# Mutating a nanobody against an MPN domain protein

The surface this nanobody covers is a helix and the loops and strands beside it, near the C-terminus of an MPN domain-containing protein from Erythrobacteraceae. The helix presents a mix of charged, polar and nonpolar side chains, while the neighboring segments offer hydrophobic groups and exposed backbone.

The target sequence: MADHLSPLIGVEAEDVAGHLIARFGTIARALEASPEALEVTLADFSTAATKICAARNLMKFAGNEKLVGCEVQPDDVGLHEHLRSKLNNPVEERMHAVFLDRANMYLSSETVARGSSSGLLLRIRHLVHRALDLGASKLLIAHNHPSGDCTPSQADRTSTEKFVEIAGALDLEIVDHLIVSTDGTFSLKQGRKL

The starting nanobody: EVQLVESGGGLVQAGGSLRLSCAASGSTYNPGEQRWYRQAPGKQRELVASIRTDGSTDYVDSVKGRFTISRDNAENTLYLQMNSLKPEDTAVYYCWDRGFWNGDTEYWGQGTQVTVSS

Backbone model:
């Protein structure tokens, strides 16, 4: 792990990696930490937290750039890779929203840190507002299962059913709800793994 | 395409029981809310029971306590257990399924006859 940090952090990379693992358990979890949590954890390393946050932001922007100017379909391999990069969290469920125009062209996307299916209805006002700002008429949503099993729960199905109905009444088409995990991607619209 | 096929109907004496089944088939079957309807001769089709994706159920007042709707998701089968049958329960019973996603079509079975003699 220190070898991967050394070009970014320099000679302190081994010590920084040790602090990140001690606090967060894995580098993957450390990269999901807030800037504030990283600053506290790495207080003895003057610019380490800033450099790690900057690297994370560059990777996020690069991941989104691959979708820019592209038509997006629920079974696209490129979409699934994008979703896995955004939703690979071993501890908590997160939700990712992809905003599309009427021709299924990518407009924007965002990840929500606490994004279980049960919270979908609580977020509908935000998602509709974002869709209006972007000129989006379609939305693709996805969340992860930290368990590694992409099989939908009953709560996943019921929350999605209500969300699709409400969004449709507001002229926002939900293209699909995808569940991603290490084992695969499940389409709630089709009722099967992709 | 999705197909719904009812079975389990027949002739039964008042006070008896029947269990109706509705088997679903089709490679694209993704069930949503499911219902049983019935239509007696000369009457409009009426809702009997419903089961939603969260498992919650509703019943028309005339069958409450006597009928139970249930499903077996592994077998793609919807059930209606009918106990304490009365002659007024005589009807053709239909299963109905609204696809999980709002854009899916409604599916209807062909119906199964239930006749309750006094």

Every structure and binding effect described here is computed, not measured. Numbering runs sequentially along each chain rather than following an antibody scheme. All residues named above 150 belong to the target, and the rest to the binder. Each candidate is built from the current lead and compared with it, beginning with the starting nanobody.

## N30G + G32A + T53I + W101A

In CDR1, N30 hydrogen-bonds to R157 and the backbone of L188 and K189, while G32 has no steady partner. T53 in CDR2 hydrogen-bonds to Q154 and E161. W101 in CDR3 lies against T160, V164, I174, D176, H177, L188 and K189.

Per the model, this combination probably lowers affinity sharply. No reliable binding arrangement emerges, so there are no new contacts to read. Removing a broad indole ring and two hydrogen-bonding side chains plausibly strips away too much of the interface.

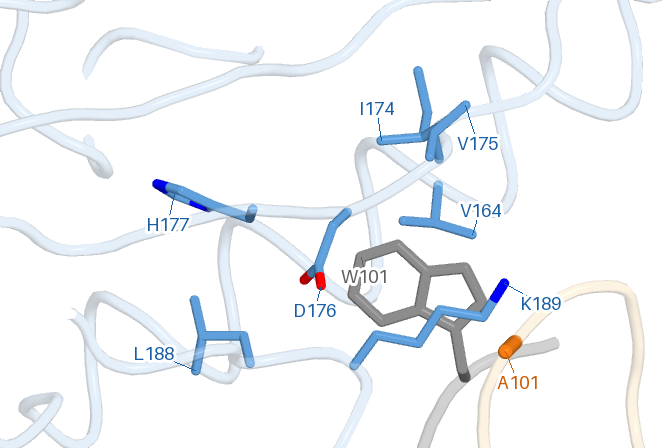
W101A overlaid on the lead's pose near V164, I174 and L188, with the old side chain gray, the new one orange and target residues blue. Throughout, dashed lines are the polar contacts of just the one model drawn; the text counts only contacts that most of the models share.

## N30E + D54L + R98H + W101E

Besides N30 and W101, this candidate changes CDR2's D54, whose backbone hydrogen-bonds to Q154, and CDR3's R98, which forms a salt bridge with E161.

The expected effect on affinity is strongly detrimental, and the model cannot place the binder with confidence. Glutamate at 101 would bring a negative charge to nonpolar side chains and the acidic D176, while a mostly neutral histidine would struggle to keep the salt bridge.

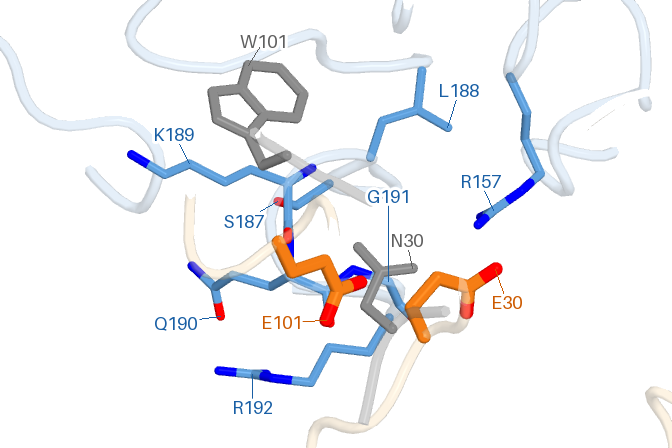
W101E and N30E overlaid on the lead's pose, with R157, L188 and K189.

## G32P + T53D + F100Y + N102L

F100 in CDR3 rests against R157, T160, E161 and L188, and N102 grazes E165. T53 bonds to Q154 and E161, while G32 lacks a steady contact.

This set is predicted to produce much weaker binding, with an uncertain pose. Aspartate at 53 could repel E161, and proline could distort CDR1 where glycine lets it bend.

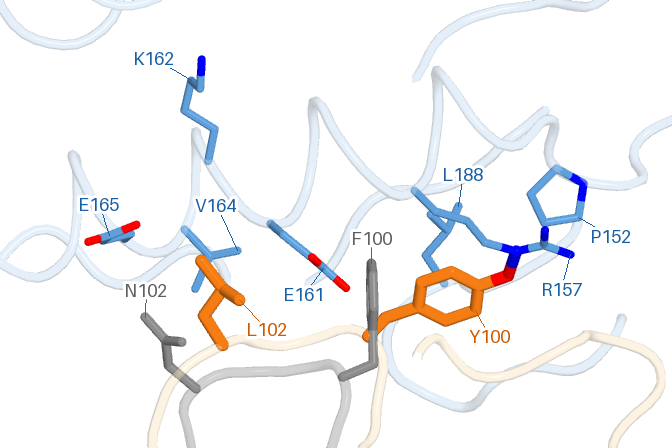
F100Y and N102L, with R157, E161, E165 and L188.

## P31L + G55N + R98H + F100N

The backbone of P31 in CDR1 hydrogen-bonds to R157, and G55 in CDR2 just brushes Q154. R98 and F100 both meet E161.

Per the model, these mutations probably impair recognition severely. No dependable complex appears. A small, polar asparagine likely cannot cover the surface beneath F100's ring, and the R98 salt bridge is again at risk.

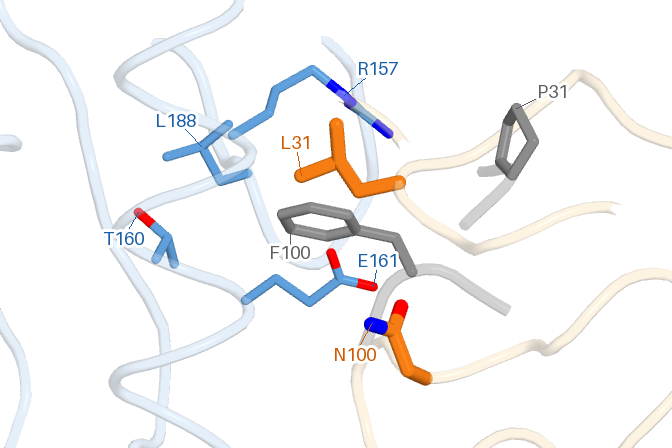
F100N and P31L overlaid on the lead's pose, with R157, T160, E161 and L188.

## P31G + G55S + W101R

P31 bonds to R157 and G55 skims Q154. W101, beyond its broad side-chain contact, hydrogen-bonds to the backbone of I174.

This variant's computed affinity is far lower than the current lead's, and its position on the target is unresolved. Arginine is long, but its flexible, charged side chain seems a poor substitute for a flat aromatic ring.

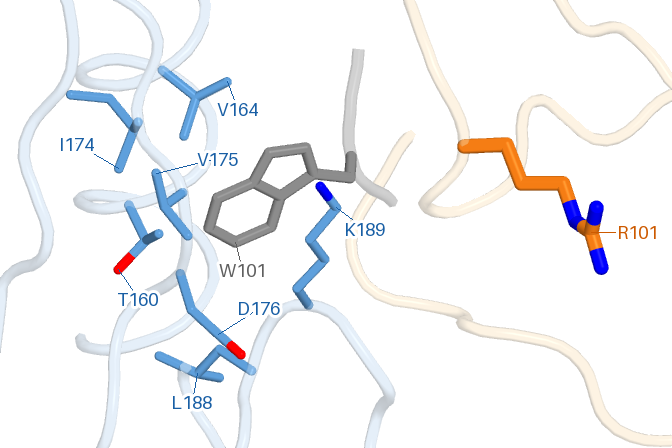
W101R overlaid on the lead's pose, with V164, I174, D176 and L188.

## Y29L + P31I + F100V

Y29 in CDR1 has no steady target contact. P31 reaches R157 through its backbone, and F100 covers R157, T160, E161 and L188.

Against the current lead, this candidate is predicted to bind more strongly, and it becomes the new lead.

I31 takes over the very residues that F100 covered, and V100 sits farther along the helix, against E161, V164 and E165. L29 still has no partner. N30 loses its hydrogen bonds but leans on R157, and T53 gains contact with R157 and T158. The likely benefit is that two branched hydrophobic side chains cover more helix than one ring did. Even charged residues such as R157 and E161 have carbon stems for them to rest on.

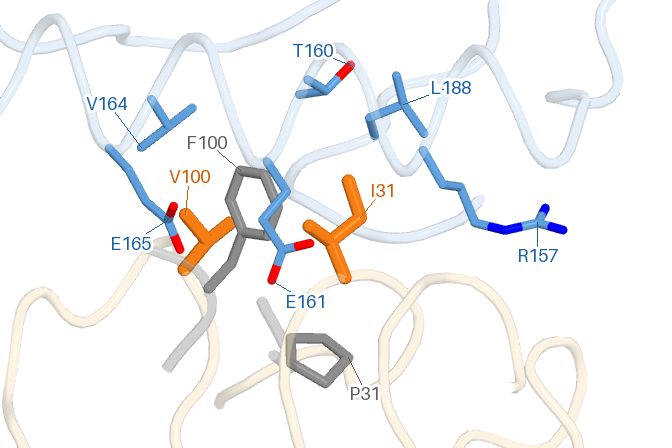
F100V and P31I, with the earlier binder overlaid on the new pose beside R157, E161, V164 and L188.

## T28S + N30Q + G32D + D54N

T28 in CDR1 lightly touches the L188–G191 stretch, N30 leans on R157, and G32 grazes E161. D54's backbone bonds to Q154.

Per the model, this group probably reduces affinity by a wide margin, leaving no trustworthy pose. Aspartate at 32 is one suspect, since it adds negative charge near E161 and removes glycine's flexibility.

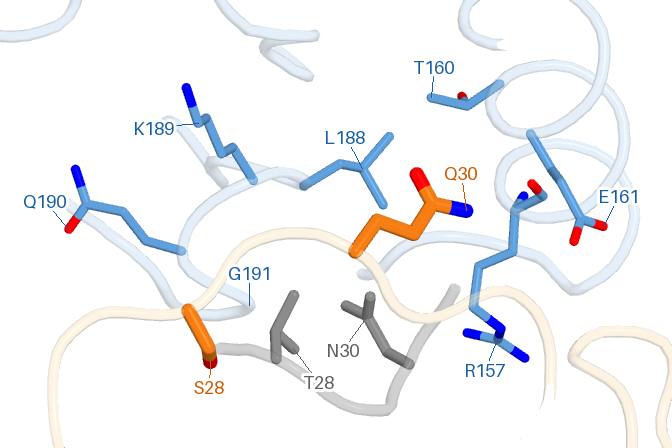
N30Q and T28S overlaid on the lead's pose, with R157 and L188–G191.

## T28H + I31N + V100E

T28 skims L188–G191. I31 covers R157, T160, E161 and L188, and V100 meets E161, V164 and E165.

The modelled effect on affinity is heavily detrimental, with no settled docking arrangement. Both hydrophobic contacts turn polar, and E100 would face two target glutamates, which probably repel it.

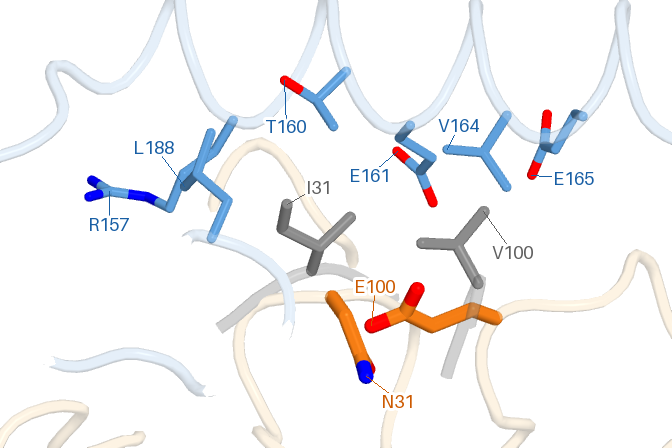
I31N and V100E overlaid on the lead's pose, with R157, E161, V164 and E165.

## N30R + T53Y + D54Y

N30 rests on R157. T53 fits against R157, T158 and E161 and hydrogen-bonds to Q154 and E161, while D54 also bonds to Q154.

What these mutations are expected to produce is much weaker binding. The pose is unreliable. Tyrosine may be too large for T53's close fit, and arginine at 30 would put a positive charge beside R157.

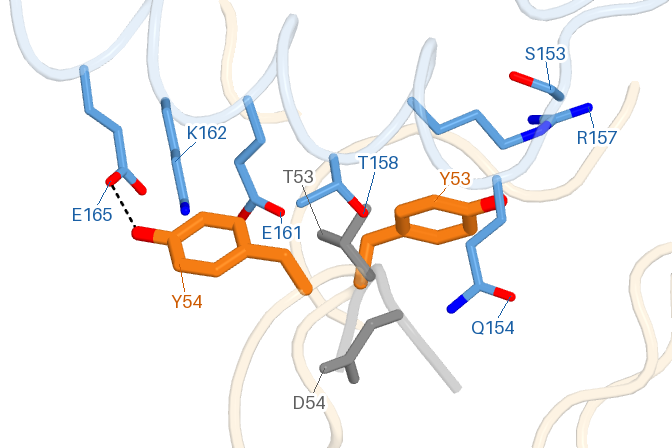
T53Y and D54Y, with Q154, R157, T158 and E161.

## N30A + Q34N + G99D + N102R

Of these residues, only N30 has a steady partner, R157. Q34 in CDR1 and G99 and N102 in CDR3 have none.

Per the model, this set probably enhances recognition, and all four mutations are carried forward.

A30 only grazes R157, and N34, D99 and R102 make no steady contact. Nearby, T28 gains a hydrogen bond to the backbone of K189. A smaller residue at 30 may let CDR1 settle closer, but the contacts do not reveal which mutation matters.

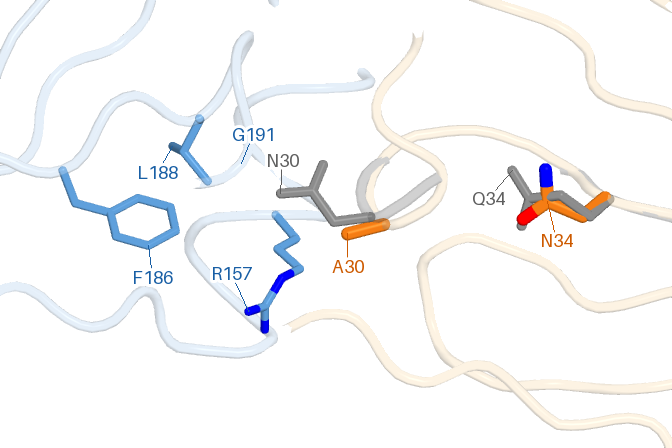
N30A and Q34N, with R157, F186, L188 and G191.

## D54N + G55T + D104G

D54 now lightly touches Q154 and T158, and G55 brushes Q154. D104 in CDR3 sits near the similarly charged E165.

This variant's predicted affinity is higher than the current lead's, so it takes over as lead.

N54 and T55 keep the same light contacts, G104 has no steady partner, and T28 now rests against Q190. Relief of repulsion is a plausible explanation: two negative charges disappear from a binder facing E161 and E165. No candidate tests either removal alone.

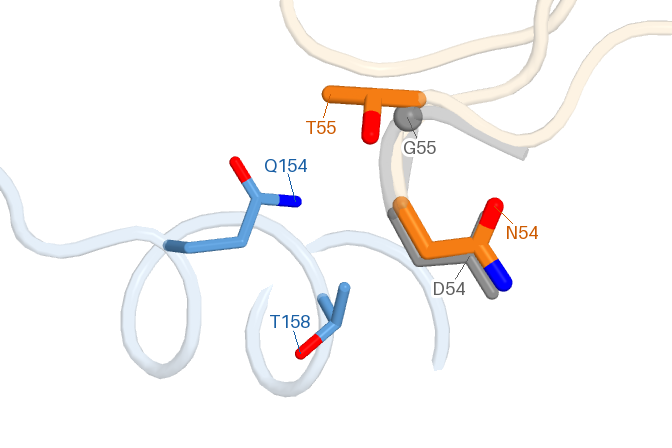
D54N and G55T, with Q154 and T158.

## T53S + N54F + W101Y

T53 bonds to Q154 and E161 and fits against R157 and T158. N54 skims Q154 and T158, while W101 covers T160, V164, I174, D176, L188 and K189.

Next to the current lead, this candidate is computed to bind far more weakly, and no convincing pose forms. Serine lacks threonine's methyl group and tyrosine is smaller than tryptophan, so both may leave gaps. The bulky F54 could also contribute.

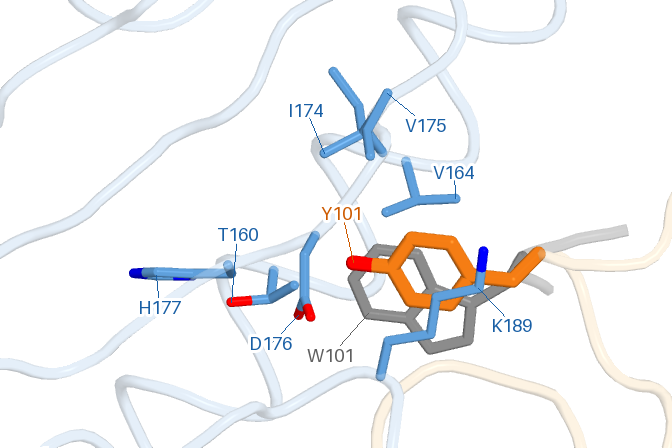
W101Y, with T160, V164, I174 and D176.

## A30F + I31V + V100H

A30 grazes R157, I31 spans R157, T160, E161 and L188, and V100 lies against V164 and E165.

Per the model, this trio probably lowers affinity greatly.

F30 reaches P152, R157, F186, L188 and G191, with a backbone hydrogen bond to R157, and H100 hydrogen-bonds to E161. However, V31 no longer reaches T160 or L188, and position 100 leaves V164. T28 loses its bonds to the K189 and Q190 backbone, and R98 loses its salt bridge, which in the lead is with E165. The new contacts apparently fail to pay for those displaced.

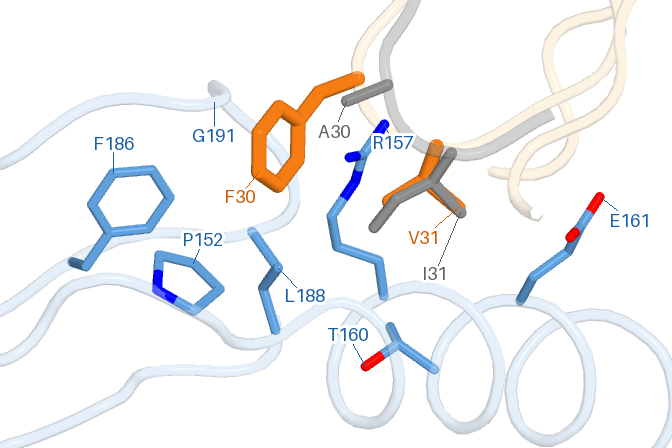
I31V and A30F, with R157, T160, F186 and L188.

## I31F + V100F + W101F

I31, V100 and W101 together cover the helix from R157 to E165, along with the adjacent I174 and L188.

The predicted effect on affinity is severely detrimental, and the binder's placement is uncertain. All three positions remain hydrophobic, which suggests that shape matters. The starting design accommodates F100, but I31 now fills that space, so two rings may compete for it.

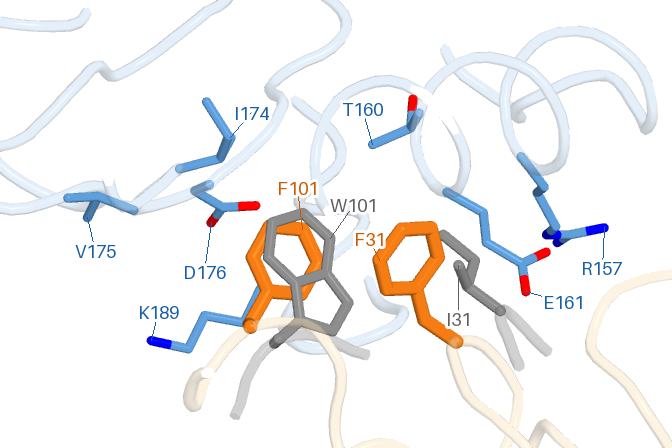
W101F and I31F, with R157, T160, I174 and D176.

## T28E + T53Y + W101L

T28 hydrogen-bonds to the backbone of K189 and Q190. T53 holds the helix between Q154 and E161, and W101 spans V164, I174 and L188.

These changes are predicted to yield far weaker binding, without a credible pose. Leucine probably covers too little of the tryptophan's site, while tyrosine at 53 may again crowd the helix.

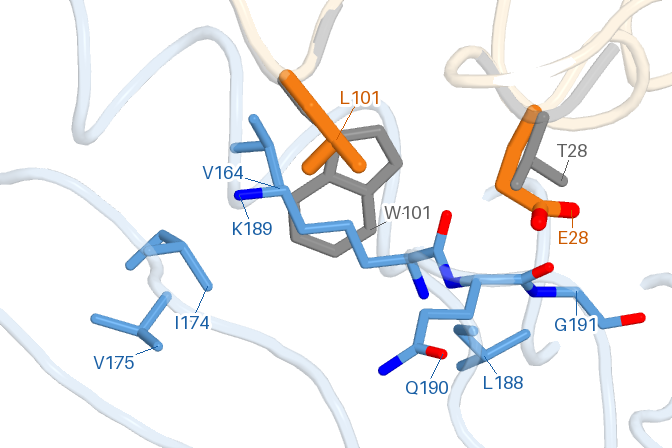
W101L and T28E overlaid on the lead's pose, with V164, I174, K189 and Q190.

## I31L + G32Y + T55V

I31 lies against R157, T160, E161 and L188. G32 just reaches E161, and T55 brushes Q154.

Per the model, this combination probably damages recognition badly. The complex cannot be placed reliably. Leucine branches differently from isoleucine and may fit less well, though replacing glycine with a bulky tyrosine could be enough by itself.

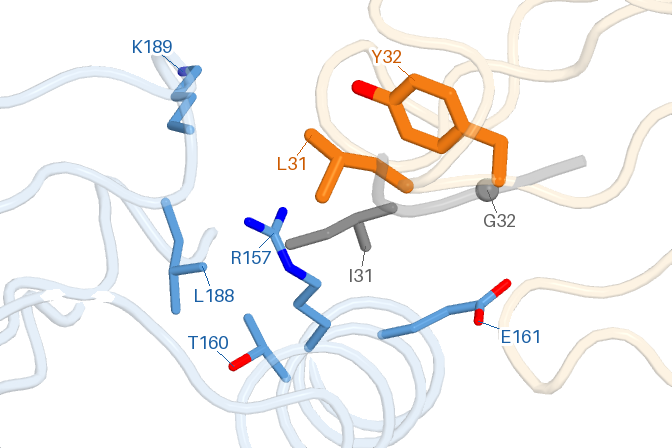
I31L and G32Y, with R157, T160, E161 and L188.

## T28Y + A30G + R98S

T28 bonds to the K189 and Q190 backbone, A30 grazes R157, and R98 pairs with E165.

This variant's modelled affinity is about the same as the current lead's, and the lead stays in place.

Y28 lies against R157, F186, L188 and G191 and bonds to K189 backbone to backbone. The backbones of G30 and T53 bond to R157, and W101 regains H177. Meanwhile, S98 has no partner, and the binder's R71 comes close to the like-charged R157. Gains and losses seem to cancel, suggesting that the salt bridge can be traded for other contacts.

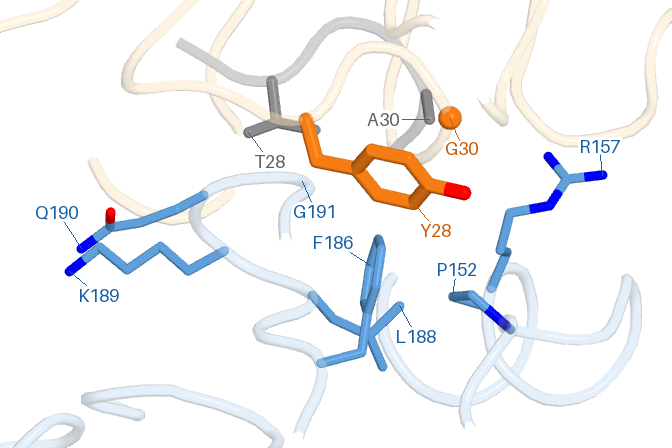
T28Y and A30G, with R157, F186, L188 and K189.

## The final design

The best design overall carries Y29L + N30A + P31I + Q34N + D54N + G55T + G99D + F100V + N102R + D104G. It is predicted to bind far better than the start, with a confidently modelled interface.

The final sequence: EVQLVESGGGLVQAGGSLRLSCAASGSTLAIGENRWYRQAPGKQRELVASIRTNTSTDYVDSVKGRFTISRDNAENTLYLQMNSLKPEDTAVYYCWDRDVWRGGTEYWGQGTQVTVSS

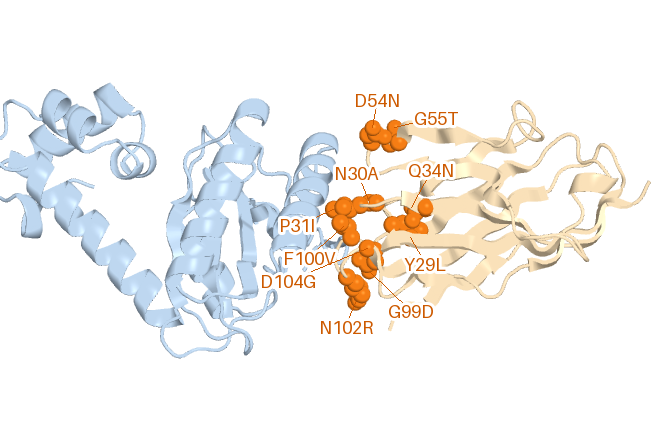
The whole final complex, with the target pale blue, the binder pale orange and side chains that differ from the start as orange spheres.

## What this target wants from a binder

The predictions favor a closely fitted hydrophobic core: isoleucine at 31 over R157, T160, E161 and L188, valine at 100 against V164 and E165, and tryptophan at 101 between the helix and I174, D176, L188 and K189. Threonine at 53 suits the helix, combining small size with hydrogen bonding to Q154 and E161.

The edges look more adaptable. T28 bonds to the backbone of K189 and Q190, and R98 pairs with E165, but a version with Y28, G30 and S98 fares similarly. A small residue at 30 and glycine at 32 are favored.

The predictions argue against negative charge near E161 and E165, extra bulk at 53, and polar or differently shaped replacements in the core. Every candidate that replaces W101, T53, G32 or I31 is predicted to bind much more weakly. Since each also carries other mutations, these are patterns across candidates rather than isolated effects.